The target is glutaredoxin from a Candidatus Fermentithermobacillaceae bacterium.

Target sequence: MARIEITIMGSRKIKHRTGCCGSRTQEEVILGYIPSLYRRFGQRRISCRYLDIDDPGAQDYPEVVDAVRRKEISLPVALREGKVIFHGQGTLFKLPDYIQQELEAAGDAGLRTPPQSRREQGRGSE

Starting nanobody, numbered sequentially along the chain: QVQLQESGGGLVQAGGSLRLSCAASGRTRFLLAMGWFRQAPGKEREFVTAIDLVFGSTNYADSVKGRFTISRDNAKNTAYLQMNSLKPEDTAVYYCAGGVDNSGSLRNPPKYWGQGTQVTVSS

Structure prediction before any mutation:
Amino acid sequence: MARIEITIMGSRKIKHRTGCCGSRTQEEVILGYIPSLYRRFGQRRISCRYLDIDDPGAQDYPEVVDAVRRKEISLPVALREGKVIFHGQGTLFKLPDYIQQELEAAGDAGLRTPPQSRREQGRGSE
Amino acid sequence: QVQLQESGGGLVQAGGSLRLSCAASGRTRFLLAMGWFRQAPGKEREFVTAIDLVFGSTNYADSVKGRFTISRDNAKNTAYLQMNSLKPEDTAVYYCAGGVDNSGSLRNPPKYWGQGTQVTVSS
Repeated sequence: MARIEITIMGSRKIKHRTGCCGSRTQEEVILGYIPSLYRRFGQRRISCRYLDIDDPGAQDYPEVVDAVRRKEISLPVALREGKVIFHGQGTLFKLPDYIQQELEAAGDAGLRTPPQSRREQGRGSE
Repeated sequence: QVQLQESGGGLVQAGGSLRLSCAASGRTRFLLAMGWFRQAPGKEREFVTAIDLVFGSTNYADSVKGRFTISRDNAKNTAYLQMNSLKPEDTAVYYCAGGVDNSGSLRNPPKYWGQGTQVTVSS
């Protein structure tokens, strides 16, 4: 099964208030969030990376960068296989459910070998 | 930037079935929802159904629940509307709609519209 690869585009120039007197950049928020995805799903099943809109790598997604600049969509932007899956507020919140759905769909993709003579011995049929 | 093209409309007897298709082309990578609205002569356009293209969740107007089913094929950028147990009151022009916002329900006004396809249900 291929790993689910997610790119999260954000900006280190965007700042969020944290409580009364603190702030974090959007980059810091995203980088701080990514480990929770790895803890839940594992590095064998997912790959998640941060990409800043001002980094050279953003040139690999010119239509996405243009859409953000024209305010058709908002940072942060989650991408998979070149397609926007989420953008704007709530993007990070939606990622765990999305990843779970895609992992379950991949497990149902017909890679199962029909049970044959094996008694269920602890083989995970379900 | 996104074009929506409907097909599958026509004339059908009450109790019959029709299947509509809507193919999206252009900048479809931003498209997060597709759905259908309809407009009968002299009436306002009304919501029929929508599908969230990311999660696959669906939403239906009360008047069509249990009779209509929306589905999608993301690889083909196409949504389908299976209409069963059709009634004369389902007669309308059916418009495909598409949205770019995260709601997946077309709750905000849809950004993209098809040209419409006529569905006529005779008694």

All structures and effects described here come from calculation, and none has been measured in the laboratory.

The first mutant, L32A+V54I, has reduced predicted binding. It shortens a side chain in the binder's CDR1 and lengthens one in CDR2. Neither it nor the starting nanobody settles into a reliable pose, so contacts cannot explain the difference. The starting sequence remains the working design.

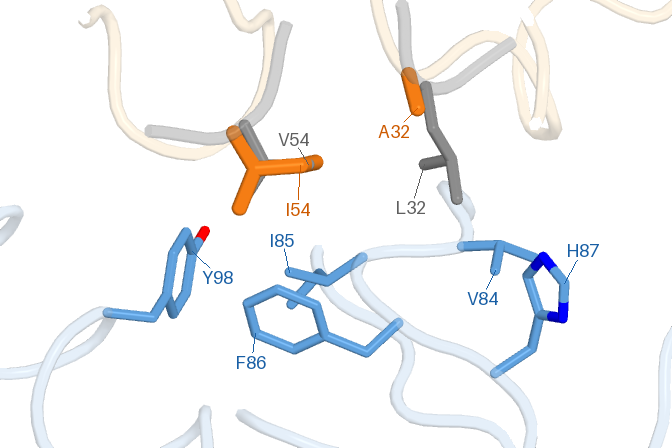
L32A+V54I near target V84, I85, F86, H87 and Y98, with old side chains gray, new ones orange and target residues blue. Throughout, dashed lines are the polar contacts of just the one model drawn; only those that persist from model to model count as bonds in the text.

V100R+R107E, in CDR3, is disfavored by the calculation. It adds a positive charge at one position and reverses the charge at another, but the binding mode is still too uncertain to interpret, and both edits are dropped.

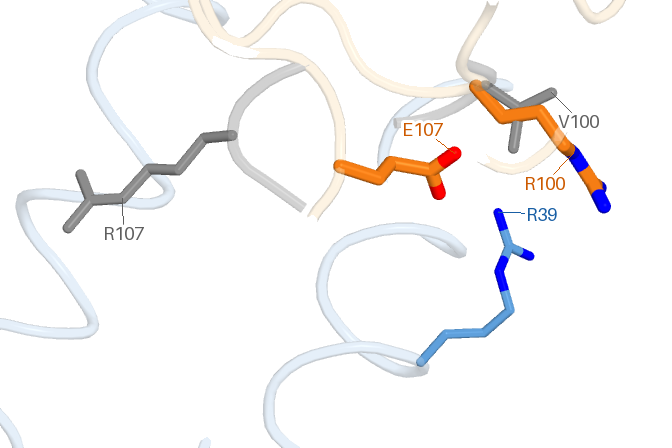
V100R+R107E with target R39, the old binder laid onto the new pose.

With L32V+V54F, predicted affinity is lower. Position 32 gets a smaller aliphatic side chain and position 54 an aromatic ring. Again there is no dependable pose to supply a reason, and the working design stands.

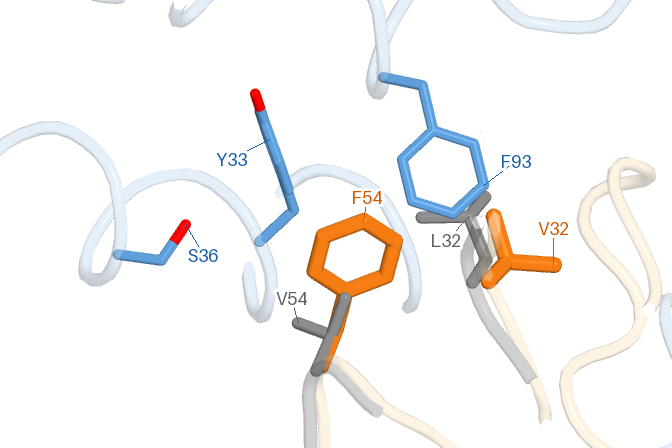
L32V+V54F with target Y33, S36 and F93, the old binder laid onto the new pose.

S105T leaves predicted binding essentially unchanged. The edit adds a methyl group in CDR3 while preserving the hydroxyl. The pose stays unresolved, and serine is retained.

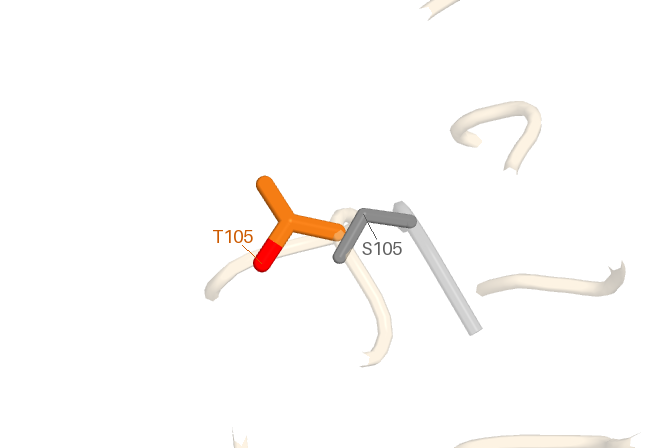
S105T, with no target residue close enough to be drawn.

R29F+F30L, in CDR1, is predicted to boost binding. A well-defined complex now appears, in which binder F29 lies against target E63 and V64 in a helix and V84 in a strand, while L30 grazes target A67, E72 and I73. Replacing a charged side chain beside these valines may help, though the smaller residue at 30 could matter as much. This mutant becomes the working design.

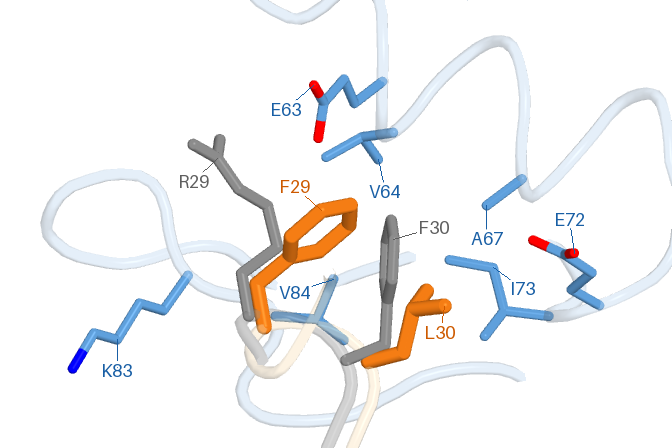
R29F+F30L among target E63, V64, A67, E72, I73 and V84.

For L32E+N102E, predicted binding is much weaker. In the working design, L32 rests on target I85, while N102 in CDR3 contacts target F86 and K94 and hydrogen-bonds to the backbone of H87 and Q89. The mutant has no reliable pose and is discarded. Carboxylates are probably costly to bury against these nonpolar side chains, and glutamate lacks asparagine's side-chain hydrogen-bond donor.

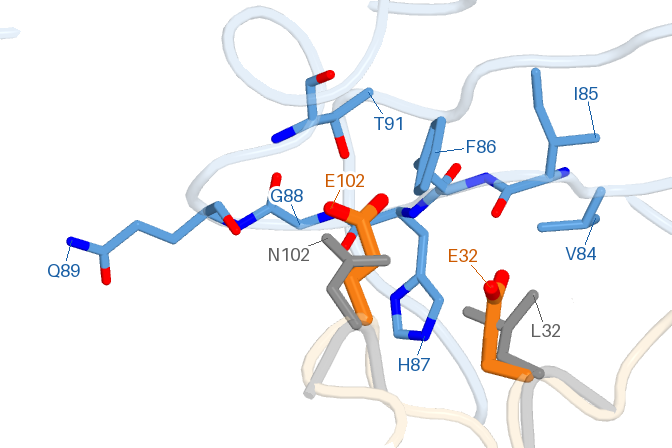
L32E+N102E laid onto the earlier pose, near target V84, I85, F86, H87 and Q89.

F55Y+Y112H is predicted to diminish binding. F55, in CDR2, sits against target F86, D97 and Y98, whereas Y112, in CDR3, has no persistent partner. The edits leave the pose uncertain and are not kept. An added hydroxyl may fit poorly among the target's rings, but a contribution from H112 cannot be excluded.

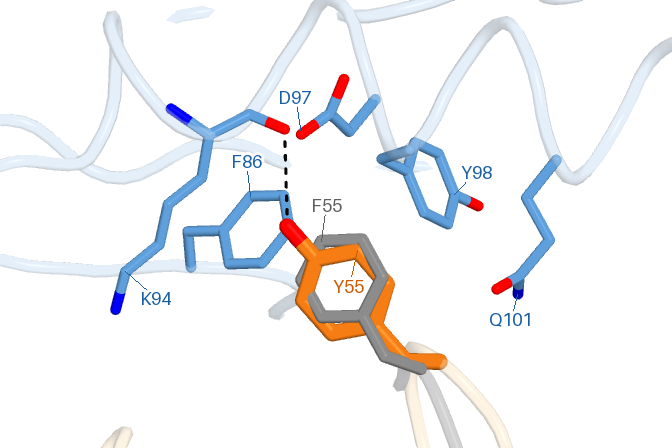
F55Y beside target F86, K94, D97, Y98 and Q101.

With F29N, predicted binding is improved. Where phenylalanine offered packing against target E63, V64 and V84, asparagine hydrogen-bonds to E63 and the backbone of G82, lies against K83, and pairs its own backbone with that of V84. A small amide seems to suit this exposed stretch of strand better than a ring does.

Nearby, binder L30 settles onto target V64 and A67, and R27 trades a salt bridge with target E72 for packing on E63. Binder N102 loses its contacts with Q89 and K94. N29 joins the working design.

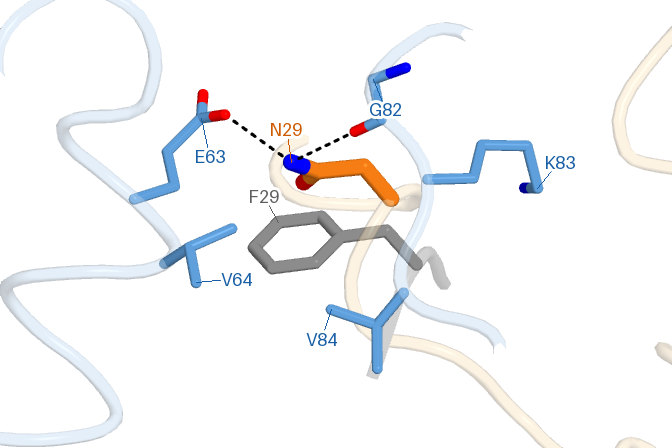
F29N with target E63, V64, G82, K83 and V84.

L32F+F55L is strongly disfavored by the calculation. Before the edits, L32 covers target V84 and I85, and F55 meets target F86 and Y98. Afterwards no pose is dependable. A rigid ring at 32 might crowd the strand, or leucine at 55 might give up useful aromatic contact, and this mutant alone cannot separate the two. The working design is unaltered.

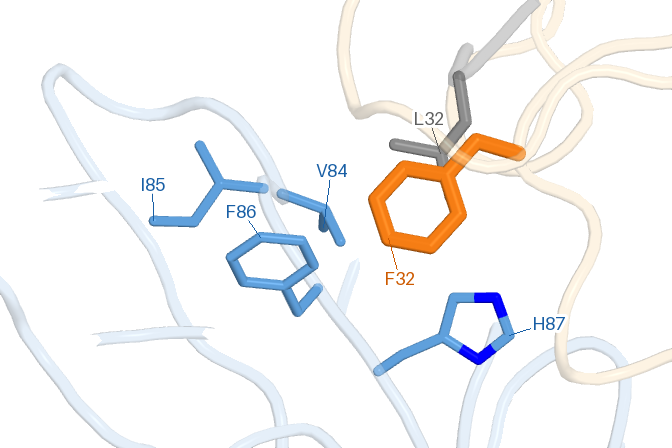
L32F beside target V84, I85, F86 and H87.

Predicted affinity is far lower for L30K+Y112R. L30 had been packed on target V64 and A67, and Y112 had come to hydrogen-bond with target E72. The mutant loses the defined pose and is set aside. Although E72 could in principle attract either new side chain, lysine is probably a poor substitute for leucine on that nonpolar face of the helix.

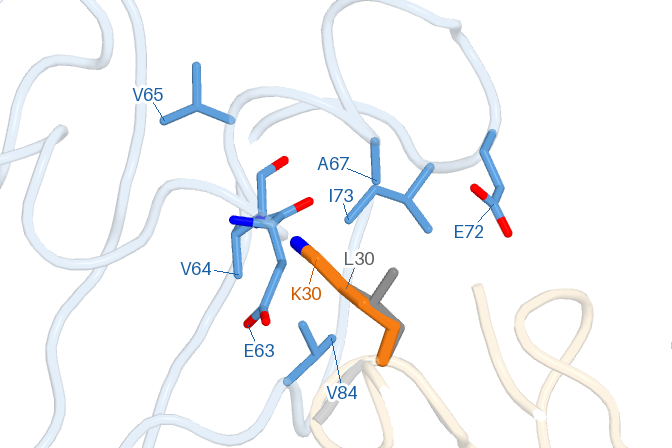
L30K laid onto the earlier pose, near target E63, V64, A67, E72, I73 and V84.

L32R+V54E greatly reduces predicted binding. L32 covers target V84 and I85, while V54 nestles against target I85, F86 and Y98 and hydrogen-bonds through its backbone to target Q101. Putting charges on this largely hydrophobic patch would strip them of water with little in return, which may be why no reliable pose remains. Neither edit is kept.

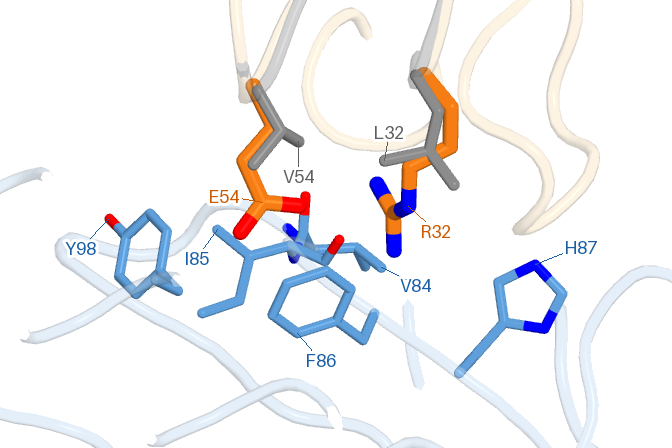
L32R+V54E laid onto the earlier pose, near target V84, I85, F86, H87 and Y98.

For G99S+V100L, in CDR3, predicted binding is stronger. Position 99 has no steady target contact as either residue. L100, like valine before it, packs on I73 in a target loop and makes a backbone hydrogen bond to target H87. Elsewhere, binder R27 regains its salt bridge with E72, L30 reaches V84, and Y112 loses its hydrogen bond to E72. Leucine may cover I73 more fully, or serine may stiffen CDR3. Both enter the working design.

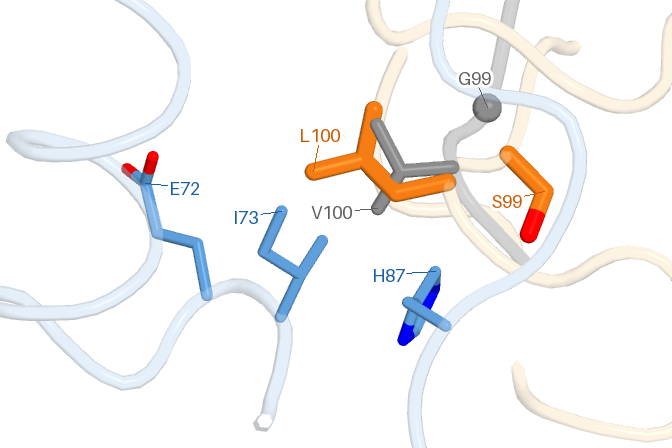
G99S+V100L near target E72, I73 and H87.

F55L+D101R is favored by the calculation, and both edits are carried forward. F55 had packed on target F86, D97 and Y98, whereas L55 only brushes F86, Y98 and Q101. Binder residue 101, in CDR3, barely reaches target H87 with either charge, and the backbone bond from V54 to target Q101 is lost. These contacts do not account for the gain. They do show that an aromatic ring is dispensable at 55 here, which shifts suspicion for the L32F+F55L result toward L32F.

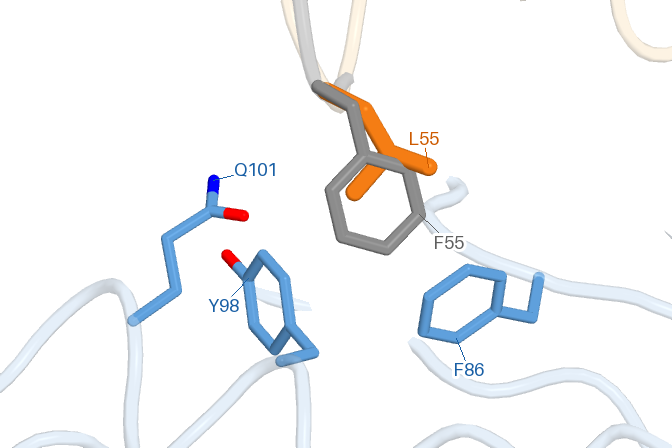
F55L with target F86, Y98 and Q101, the old binder laid onto the new pose.

N29H+L100N is predicted to diminish binding sharply. It alters both the N29 hydrogen-bond network with target E63, G82 and V84 and the L100 contact with target I73, and the pose becomes uncertain. Histidine may not reproduce the amide's geometry, and asparagine offers isoleucine little nonpolar surface. Either could be responsible, and both are rejected.

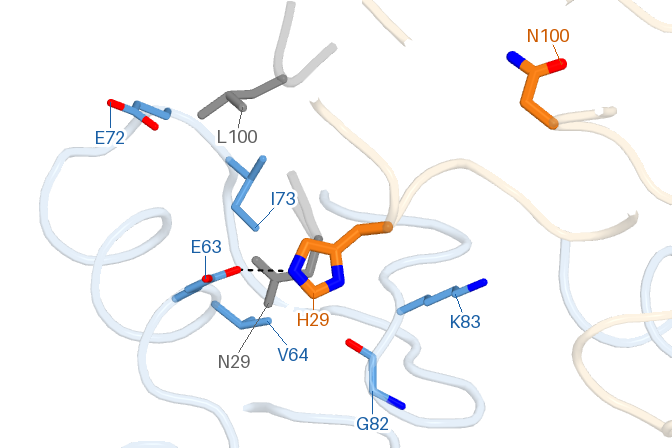
N29H+L100N near target E63, V64, E72, I73, G82 and K83.

With L100H+N102K, predicted affinity is much lower. L100 again gives way to a more polar residue beside target I73, while N102, now only lightly touching target K94, takes on the same charge as that lysine. Poorer packing or repulsion could explain the loss of a defined pose. The working design stays as it is.

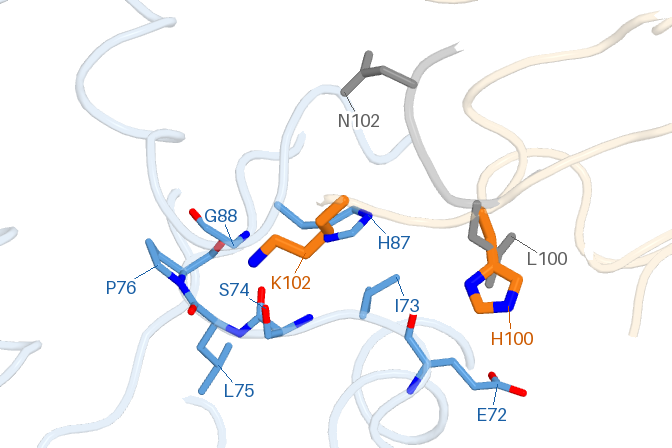
L100H+N102K laid onto the earlier pose, near target E72, I73, H87 and G88.

A33S+G104S improves predicted binding and is adopted. Neither position, in CDR1 and CDR3 respectively, touches the target consistently before or after, and binder N29 even loses its hydrogen bond to target G82. The serines may influence loop shape, but the contacts offer no explanation.

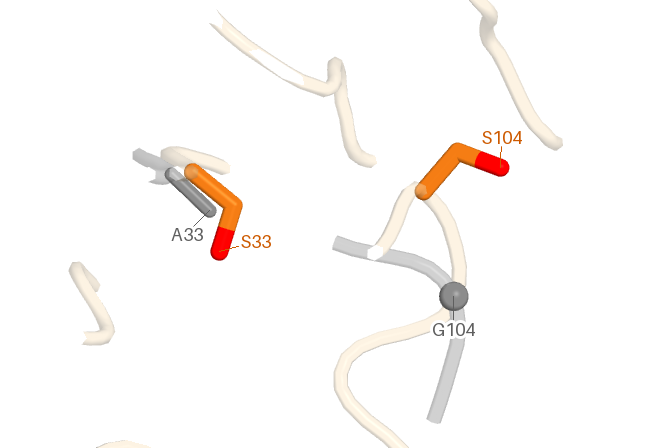
A33S+G104S, with no target residue close enough to be drawn.

Predicted binding is about the same for S105T+N108K. Neither the old nor the new side chains at these CDR3 positions engage the target steadily, which is consistent with their indifference to an added methyl group and charge. The edits are not taken up.

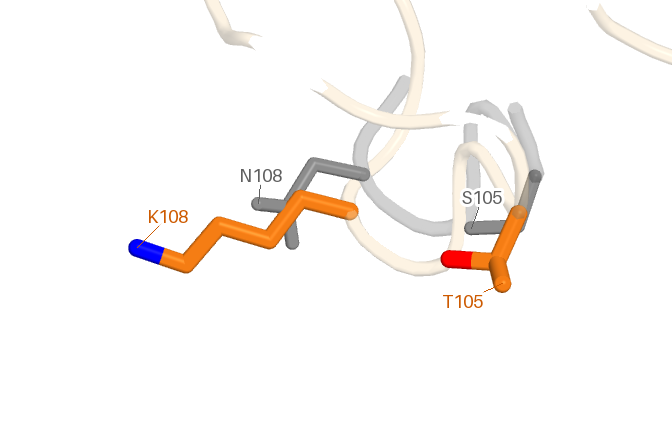
S105T+N108K, with no target residue close enough to be drawn.

L32F+K111H makes predicted binding far weaker. L32 had packed on target V84 and I85, and K111, in CDR3, had formed a salt bridge with target E72. The mutant has no reliable pose and is dropped. Phenylalanine again looks suspect at 32, but a mostly neutral histidine would also be a poor replacement in the salt bridge.

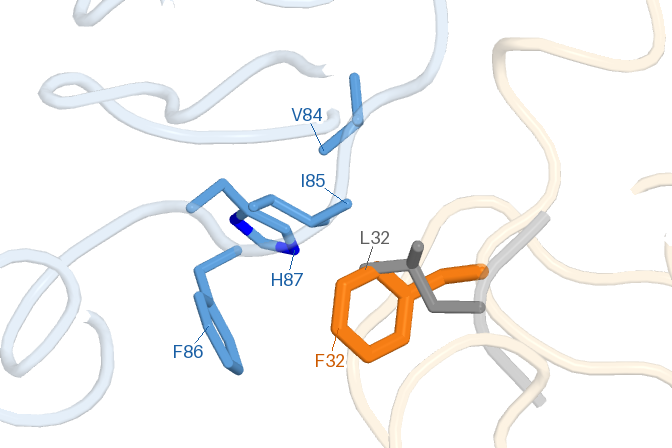
L32F with target V84, I85, F86 and H87.

The best design overall carries R29N+F30L+A33S+F55L+G99S+V100L+D101R+G104S. Its predicted binding is far stronger than that of the starting nanobody, and its interface is modelled with confidence.

Final sequence: QVQLQESGGGLVQAGGSLRLSCAASGRTNLLLSMGWFRQAPGKEREFVTAIDLVLGSTNYADSVKGRFTISRDNAKNTAYLQMNSLKPEDTAVYYCAGSLRNSSSLRNPPKYWGQGTQVTVSS

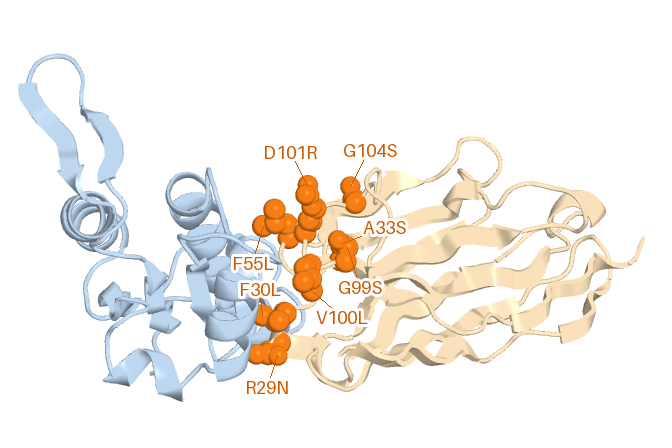
The whole final complex, with the target pale blue, the binder pale orange and side chains that differ from the start as orange spheres.

The predictions favor a binder that covers the target strand from K83 to H87 with aliphatic side chains and secures it with hydrogen bonds. Binder L30 lies on target V64 and V84, L32 on V84 and I85, V54 on I85, F86 and Y98, L55 on F86, and L100 on the neighboring I73. Small amides suit the polar positions: N29 bonds to target E63 and pairs backbones with V84, while N102 bonds to the backbone of I85 and rests on F86. The backbones of binder V54 and L100 bond to target Q101 and H87 respectively, and K111 supplies a positive charge for target E72.

The calculations disfavor mutants that put charges at binder positions 30, 32, 54 or 102, polar side chains at 100, or histidine at 29 or 111. Every mutant that replaces L32, whether with a smaller, aromatic or charged residue, also fares worse. These warnings all come from paired edits, so the blame on any one residue is an inference. The gain best tied to a single edit is the move from phenylalanine to asparagine at 29.